# Interface mutations in a minibinder against a DUF1579 domain-containing protein

The target was a DUF1579 domain-containing protein from Sphingomonadales.

Target sequence: MPTSLLLAFALHAVTAQAATPPTLPASPPPGCQSEAHGQFDFWVGEWEVFPNGRDTKVADSRIERKHGGCAVLENWMPLRGAGGTSLNHVDPASGMWHQKWVGSAPGAVEFSGGLAEGSMVLTGNWPTPVAPHQLIRMTYTPNNDGSVRQHGESSTDHGLSWQTSFDLLYRPKATPE

Starting binder sequence: MTTAEAILAIIEMAKNGADYKALAEKMKEVLENGDITYDQAFFLIIKAALYMSDEQFDKFVKEMQKFFDENE

This is the structural model for those sequences.
């Protein structure tokens, strides 16, 4: 039996914890509020997505910080029928970030990495029919204007050399009404 | 076509400057034949952006969006 009390529980973090007496000590911070957990916050938001350097939109994307900061959840909404999702999380002891991507076809892709010089760098094995030994490296870079670049690179020589495979710019959406 | 052949054909067409109409028709063909998935088609659209002029890419994207809207 699902417990509706758990759903009402989320109300306290947003609306006031109004149920507690004034003399109680402040609640401890949520468990996923470390500095490491904030390293991907620059990607959180509502986005219009363009190939870098172009004005033709190719997707919408919604990136949410969830579950007390333990997860960064991506909803990728490109052309109709081709969407996907990713779950992103960090092990704060190692600083290692992990992403699991599930698109609109069977299977999943796993990436790992972390923050490097202000960018999030995630690498994973993504074999394709034309590149059965392909690594993909994704570098997410926040720009001063609030946009985020996602530069995807491919290696077929086990990381010795890299070529651009895709290059995207996330531009902040206007605030939804 | 095999999936690998279809993917390489699209990439080669984009690299060689194929007109957006020809590229879109090829993409639709390989999708309708089941040679590629919609995820693969979207990735190929993004990859084509590396090679196409701004005008051709805008028209290509509009053509493919129309196709996807018509096909659920």
């Amino acid at each position: 039996m699902p417990t509706s009390l758990l759903l009402a529980f989320a109300l306290h973090a947003v609306t006031a914890q109004a149920a507690t007496p004034p003399t109680l000590p402040a609640s401890p911070p949520p468990g996923c509020q470390s500095e490491a957990h904030g390293q991907f916050d620059f990607w959180v938001g509502e986005w219009e997505v363009f190939p870098n350097g172009r004005d033709t939109k190719v997707a919408d994307s919604r990136i949410e910080r969830k579950h007390g900061g333990c997860a960064v959840l991506e909803n990728w909404m490109p052309l109709r029928g081709a969407g996907g999702t990713s779950l992103n999380h960090v092990d704060p002891a190692s600083g290692m970030w992990h992403q699991k991507w599930v698109g609109s076809a069977p299977g999943a892709v796993e990436f790992s990495g972390g923050l490097a010089e202000g960018s999030m760098v995630l690498t994973g094995n993504w074999p394709t029919p034309v590149a059965p030994h392909q690594l993909i490296r994704m570098t997410y870079t926040p720009n001063n204007d609030g946009s985020v670049r996602q530069h995807g690179e491919s290696s077929t020589d086990h990381g010795l050399s890299w070529q651009t495979s895709f290059d995207l710019l996330y531009r902040p959406k206007a605030t939804p009404e | 076509m095999t999936t690998a052949e279809a993917i390489l054909a699209i990439i080669e067409m984009a690299k060689n400057g194929a007109d957006y109409k020809a590229l879109a028709e090829k993409m639709k063909e390989v999708l309708e034949n089941g040679d590629i998935t919609y995820d693969q088609a979207f990735f190929l659209i993004i990859k084509a952006a590396l090679y196409m002029s701004d005008e051709q890419f805008d028209k290509f994207v509009k053509e493919m969006q129309k196709f996807f809207d018509e096909n659920e």

None of these binders was made or assayed; all structures and binding effects are computed predictions.

## Helices 3 and 4 along the target's strands and loops

In round 1, with the binder carrying L50V, predicted affinity fell sharply. L50, on binder helix 3, had rested against target T164, and the valine variant could not be placed on the target with confidence. Valine is shorter and less suited to a helix than leucine, so either reach or helix stability may have suffered. L50 was retained.

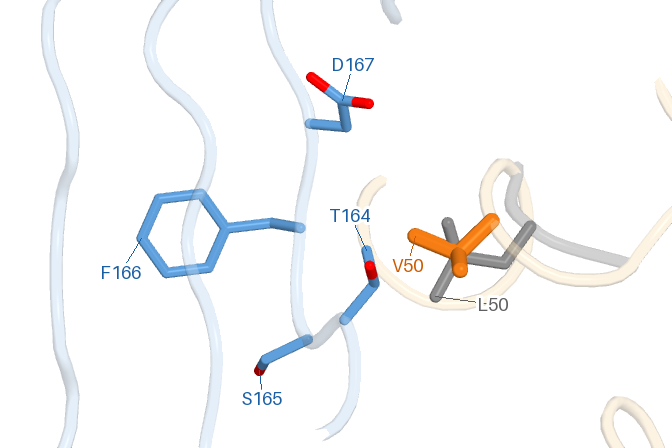
L50V beside target T164, S165, F166 and D167, with the old side chain in gray, the new one in orange and target residues in blue. Throughout, dashed lines are the polar contacts of just the one model drawn; the text goes by what most predictions agree on, which may be fewer bonds.

Round 2 assessed F68M, which was predicted to underperform the starting design. F68, on binder helix 4, had lain against target L79, whereas methionine found no lasting partner. Binder Y38 also lost target G81, and binder F42 lost target L79 and A82, suggesting that the ring helped seat its neighbors on this loop. The mutation was dropped.

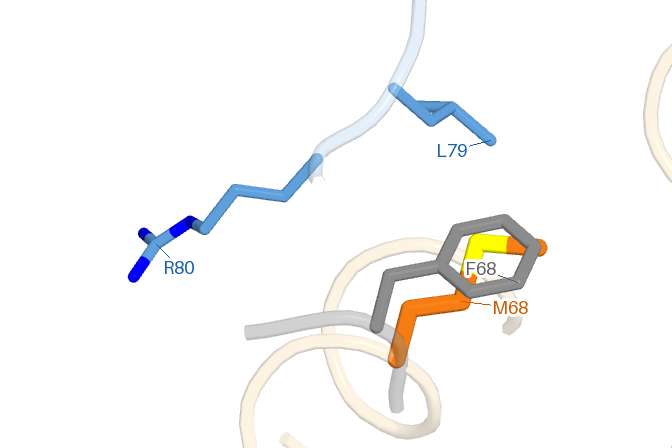
F68M with target L79 and R80.

Put simply, F57M+M64Q in round 3 made the modelled binder stick much less tightly. Binder F57 had nestled among target P51, R54, T56 and V58, while binder M64 only grazed target L79. The variant had no reliable binding position and was discarded. Removal of the well-surrounded ring was the likelier cause, although the mutations were not separated.

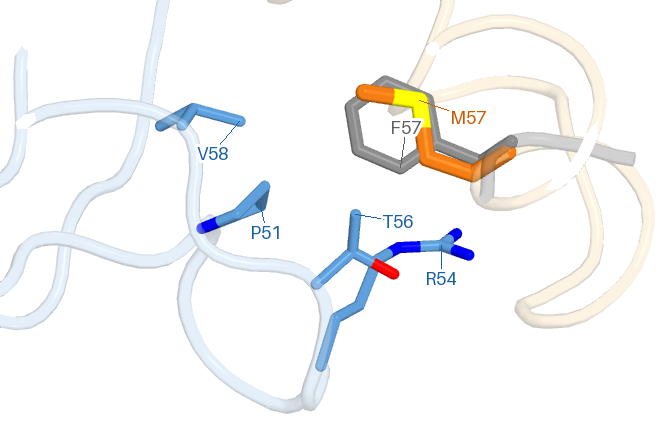
F57M among target P51, R54, T56 and V58.

In round 4, it seemed that D54Q was of little consequence for predicted binding. The salt bridge from binder D54 to target R54 gave way to a hydrogen bond with target D55, and binder F42, F43 and F57 lost contact with target A82, F166 and R54, respectively. The salt bridge thus appeared replaceable, but the starting design remained the best so far.

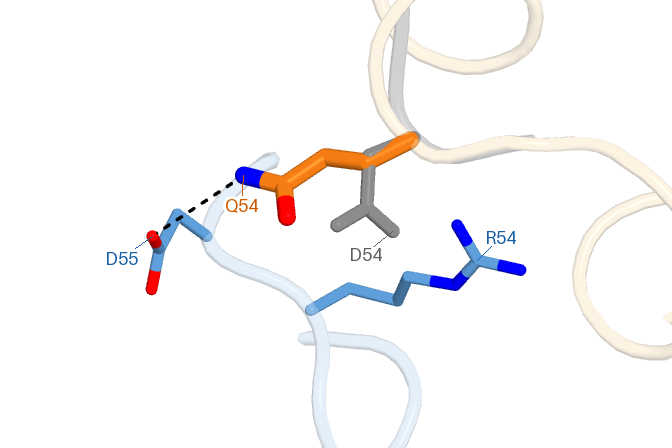
D54Q next to target R54 and D55.

## Helix 3 near target S104 and S165

What D39E produced in round 5 was tighter predicted binding. Binder D39 had simply touched target S104; E39 lay against both G103 and S104 of the target and hydrogen-bonded to the S104 backbone. The extra methylene probably brought the same negative charge within bonding distance. Binder I7, F42 and F43 lost contact with target P129, A82 and F166, respectively, yet this became the best design so far.

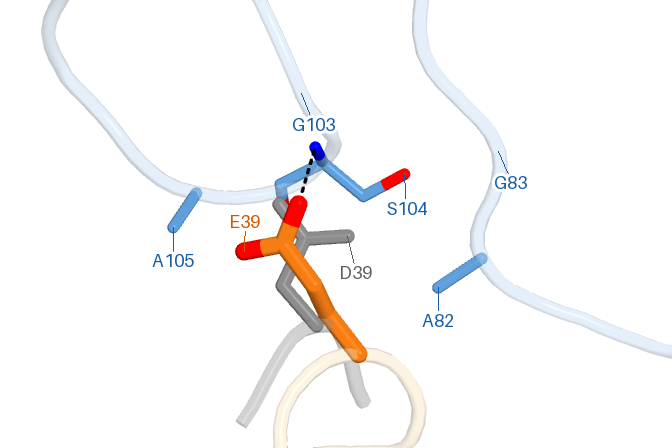
D39E with target A82, G83, G103, S104 and A105.

When that design carried E39F+F68Q in round 6, its computed affinity dropped steeply. Binder F39 met target W126 in place of G103 and S104, and its ring could not supply the hydrogen bond. Binder Q68 leaned on target R80, where F68 had by then only brushed L79 and R80. Binder K47 also lost its bond to the target S165 backbone, and binder F57 lost target V58. Either mutation could have contributed, and neither was kept.

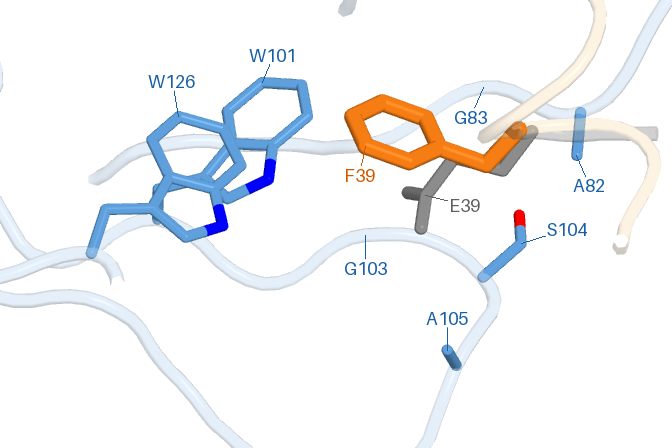
E39F with target A82, G83, W101, G103, S104, A105 and W126.

Round 7 assessed K47E+A49V, which fell short of the best design so far in predicted binding. Binder K47 had hydrogen-bonded to the backbone of target S165, but E47, whose carboxylate cannot donate such a bond, hardly reached that residue. Binder V49 kept alanine's contact with target P51 and its backbone bond to target R54; it also pressed against R54, which binder F57 no longer touched. A missing donor or crowding could explain the decline, and the pair was set aside.

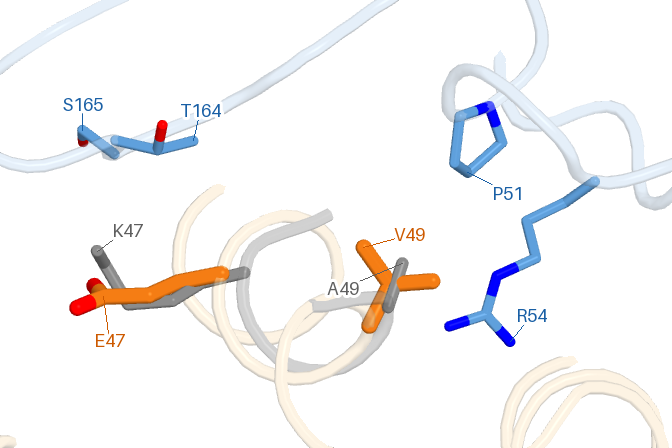
K47E+A49V with target P51, R54, T164 and S165.

## Helices 1, 3 and 4 against the target's loops

In short, A4Q in round 8 was predicted to make the binder hold less tightly. A4, on binder helix 1, had sat against target P129, and glutamine touched both P129 and V130. The contacts did not explain the decline, though a small residue may fit this spot more easily. A4 stayed.

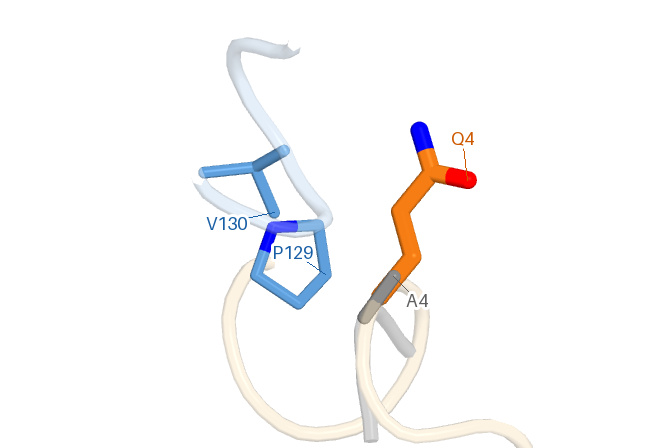
A4Q against target P129 and V130.

In round 9, D54N+F68W appeared favorable to predicted binding. Binder N54 stayed against target R54 without the former salt bridge, and the backbone of binder S53 lost its bond to that arginine. Binder W68 settled against target R80, which F68 had only skimmed. A broad indole ring suits an arginine side chain and may have supplied the gain, but neither mutation was tried alone. Both were carried forward alongside D39E.

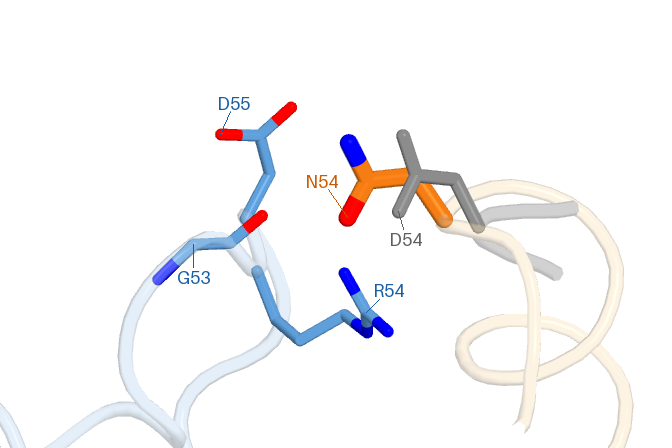
D54N with target G53, R54 and D55.

With I7P+E39Q+W68F in round 10, expected affinity fell by a wide margin. Binder I7 had touched target V130, while proline made no stable contact. Binder T3 and A4 also lost target P129, and binder L8 lost V130, consistent with proline distorting helix 1. Binder Q39 kept the bond to the target S104 backbone, binder F68 met target L79 and R80, and binder N54 gained a hydrogen bond to target R54. Proline was the most plausible cause, though not an isolated one, and the set was rejected.

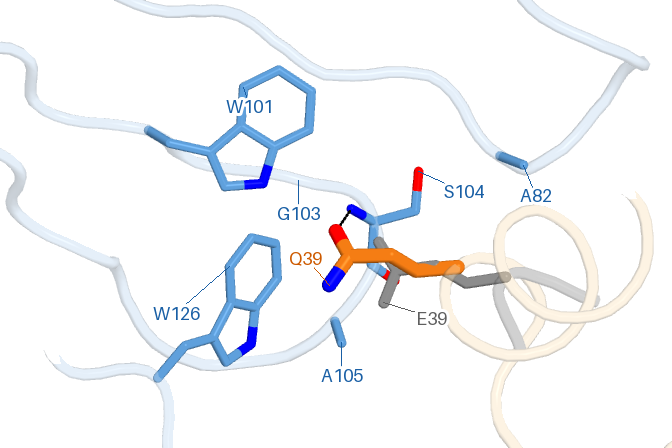
E39Q with target A82, W101, G103, S104, A105 and W126.

What A4R+E39F yielded in round 11 was much weaker modelled binding. Where alanine had touched only target P129, binder R4 contacted P129 and V130 and hydrogen-bonded to their backbone; binder N54 again gained a bond to target R54. Binder F39, however, gave up the bond to target S104 and merely brushed target A82 and W126. Both variants containing E39F had now fared far worse, suggesting that this position needed a polar group, although each included another mutation. The pair was not adopted.

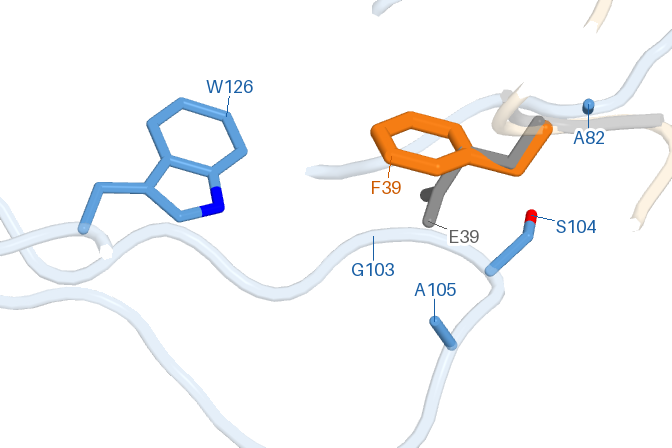
E39F with target A82, G103, S104, A105 and W126.

## Binder position 42 and the region around target P78

Put plainly, F42K+F57L in round 12 left the binder with a far looser predicted grip. Binder F42 had covered target V58, W76 and P78, next to the patch occupied by binder F57. With a charge replacing one ring and a smaller side chain replacing the other, no dependable bound arrangement emerged. Their separate effects were unresolved, and both were discarded.

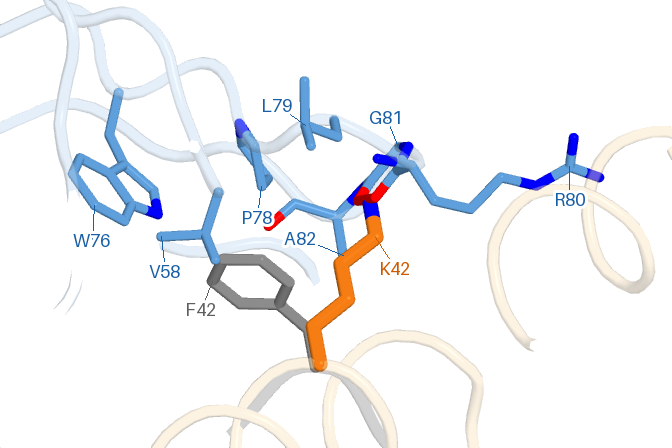
F42K, laid onto the earlier design's pose, with target V58, W76, P78, L79, R80, G81 and A82.

Round 13 assessed Y38D+F42N+E72P, which was predicted to outperform the best design so far. Binder Y38 had only grazed target R80 and A82, whereas D38 lay against R80 and formed a salt bridge with it. Binder N42 gave up target V58 and W76, kept P78, and added contact with R80 and a hydrogen bond to its backbone. Binder position 72 remained at the fringe of R80.

Elsewhere, binder I46 shifted from target F166 to V58, binder N54 bonded to the target D55 backbone, and the backbone of binder N71 bonded to target R80. A polar network around that arginine plausibly outweighed the lost aromatic contacts, though no single mutation could be credited. All three were carried forward.

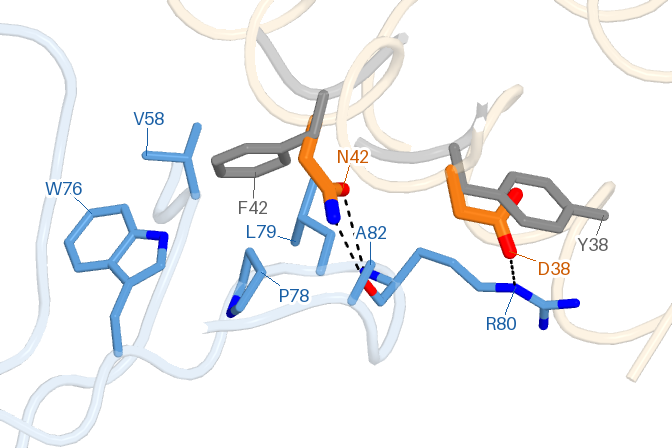
Y38D+F42N with target V58, W76, P78, L79, R80 and A82.

In round 14, N42W+A49Q+F57E seemed strongly unfavorable to computed binding. The set removed the binder side chain that bonded to the target R80 backbone, enlarged the alanine beside target P51, and put a charge in place of the ring among target P51, R54, T56 and V58. The variant could not be positioned reliably and was dropped. Every replacement of binder F57 had ended this way, which implicated the ring, although it was never changed alone.

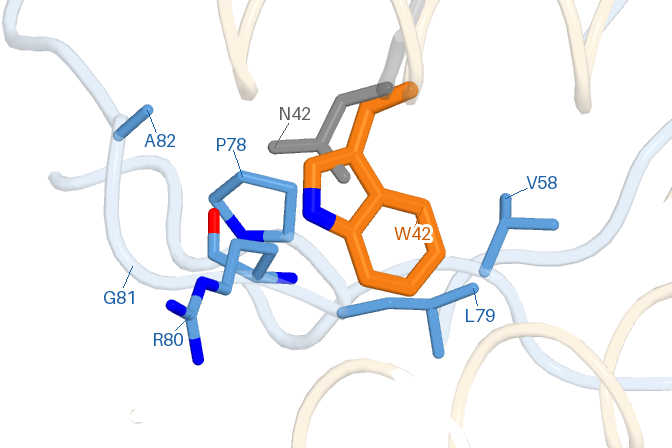
N42W, laid onto the earlier design's pose, with target V58, P78, L79, R80, G81 and A82.

## Helices 1 and 3 near target V130 and T164

What T3M+L8A+L50W gave in round 15 was weaker predicted binding. Binder M3 scarcely reached target P129, on which T3 had rested, and binder A8 lost leucine's contact with target V130. Binder W50 touched target T164 and D167 instead of T164 and S165. Binder I7 also came away from target P129 and V130, and binder F43 from target W126. A less well-seated helix 1 may have been responsible, whether through its own mutations or the bulky tryptophan. None was retained.

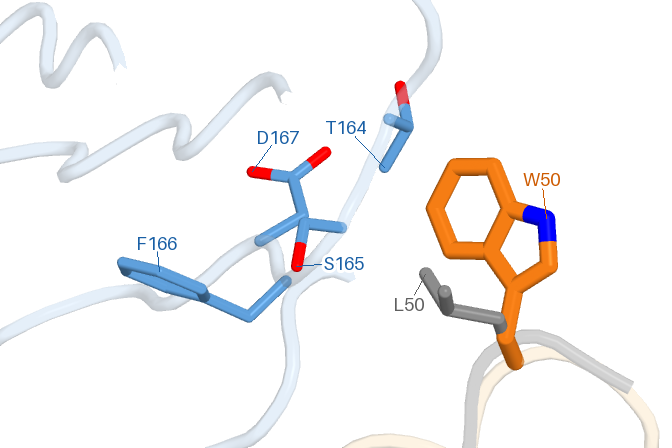
L50W with target T164, S165, F166 and D167.

When the binder carried I7V+F43N+N71Q in round 16, its predicted affinity held roughly steady. Binder V7 kept target V130 but not P129, binder N43 lost the contact with target W126, and binder Q71 only brushed target R80, without the earlier backbone bond. These contacts appeared dispensable, at least in this combination, and the best design so far was left unchanged.

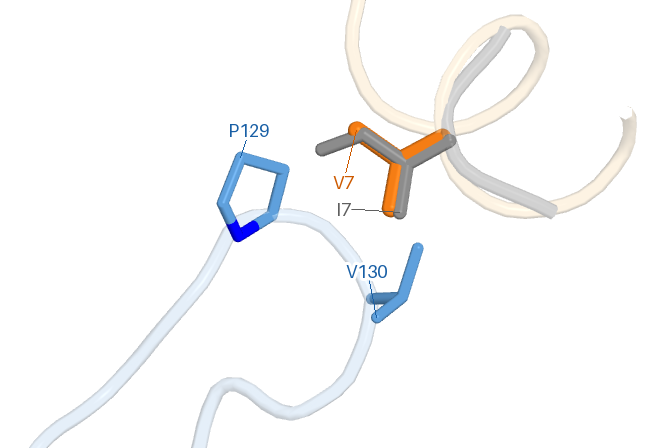
I7V against target P129 and V130.

## The whole interface

The best design overall came from round 13. It carried Y38D+D39E+F42N+D54N+F68W+E72P and was predicted to bind far better than the starting design, with a confidently modelled interface.

Final binder sequence: MTTAEAILAIIEMAKNGADYKALAEKMKEVLENGDITDEQANFLIIKAALYMSNEQFDKFVKEMQKFWDENP

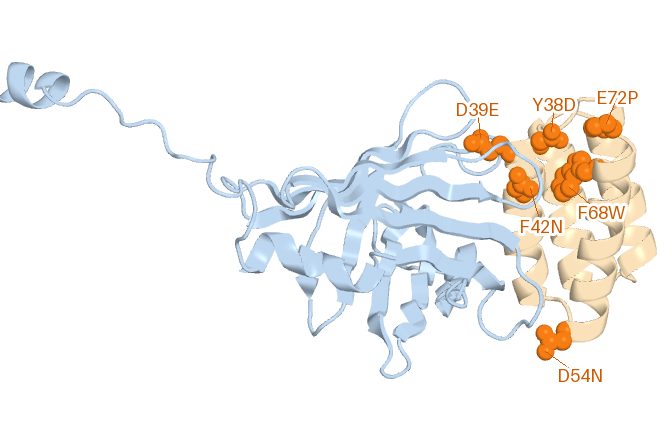
The final complex, with the target in pale blue, the binder in pale orange and side chains that differ from the start as orange spheres.

The predictions favored a binder with a hydrophobic center and well-placed polar groups around it. At the center, they favored keeping aromatic F57 against target P51, R54, T56 and V58, and L50 against target T164 and S165, with binder I46 covering target V58 and L168. Among the binder's polar positions, the clearest preference was glutamate over aspartate at 39, reaching the target S104 backbone; K47 supplied a donor to target S165. Around target R80, the preferred binder combination was acidic D38, hydrogen-bonding N42 and the large ring of W68, each supported only by grouped mutations. Binder position 54 accepted a neutral amide and did not need a salt bridge. On helix 1, a small A4 and aliphatic residues at 7 and 8 suited target P129 and V130.

Single mutations argued against valine at binder position 50, methionine at 68 and glutamine at 4. Combined mutations argued, less directly, against replacing F57, placing phenylalanine at 39 or proline within helix 1, and reversing the charge at 47 while enlarging A49. Added contacts alone did not ensure tighter predicted binding.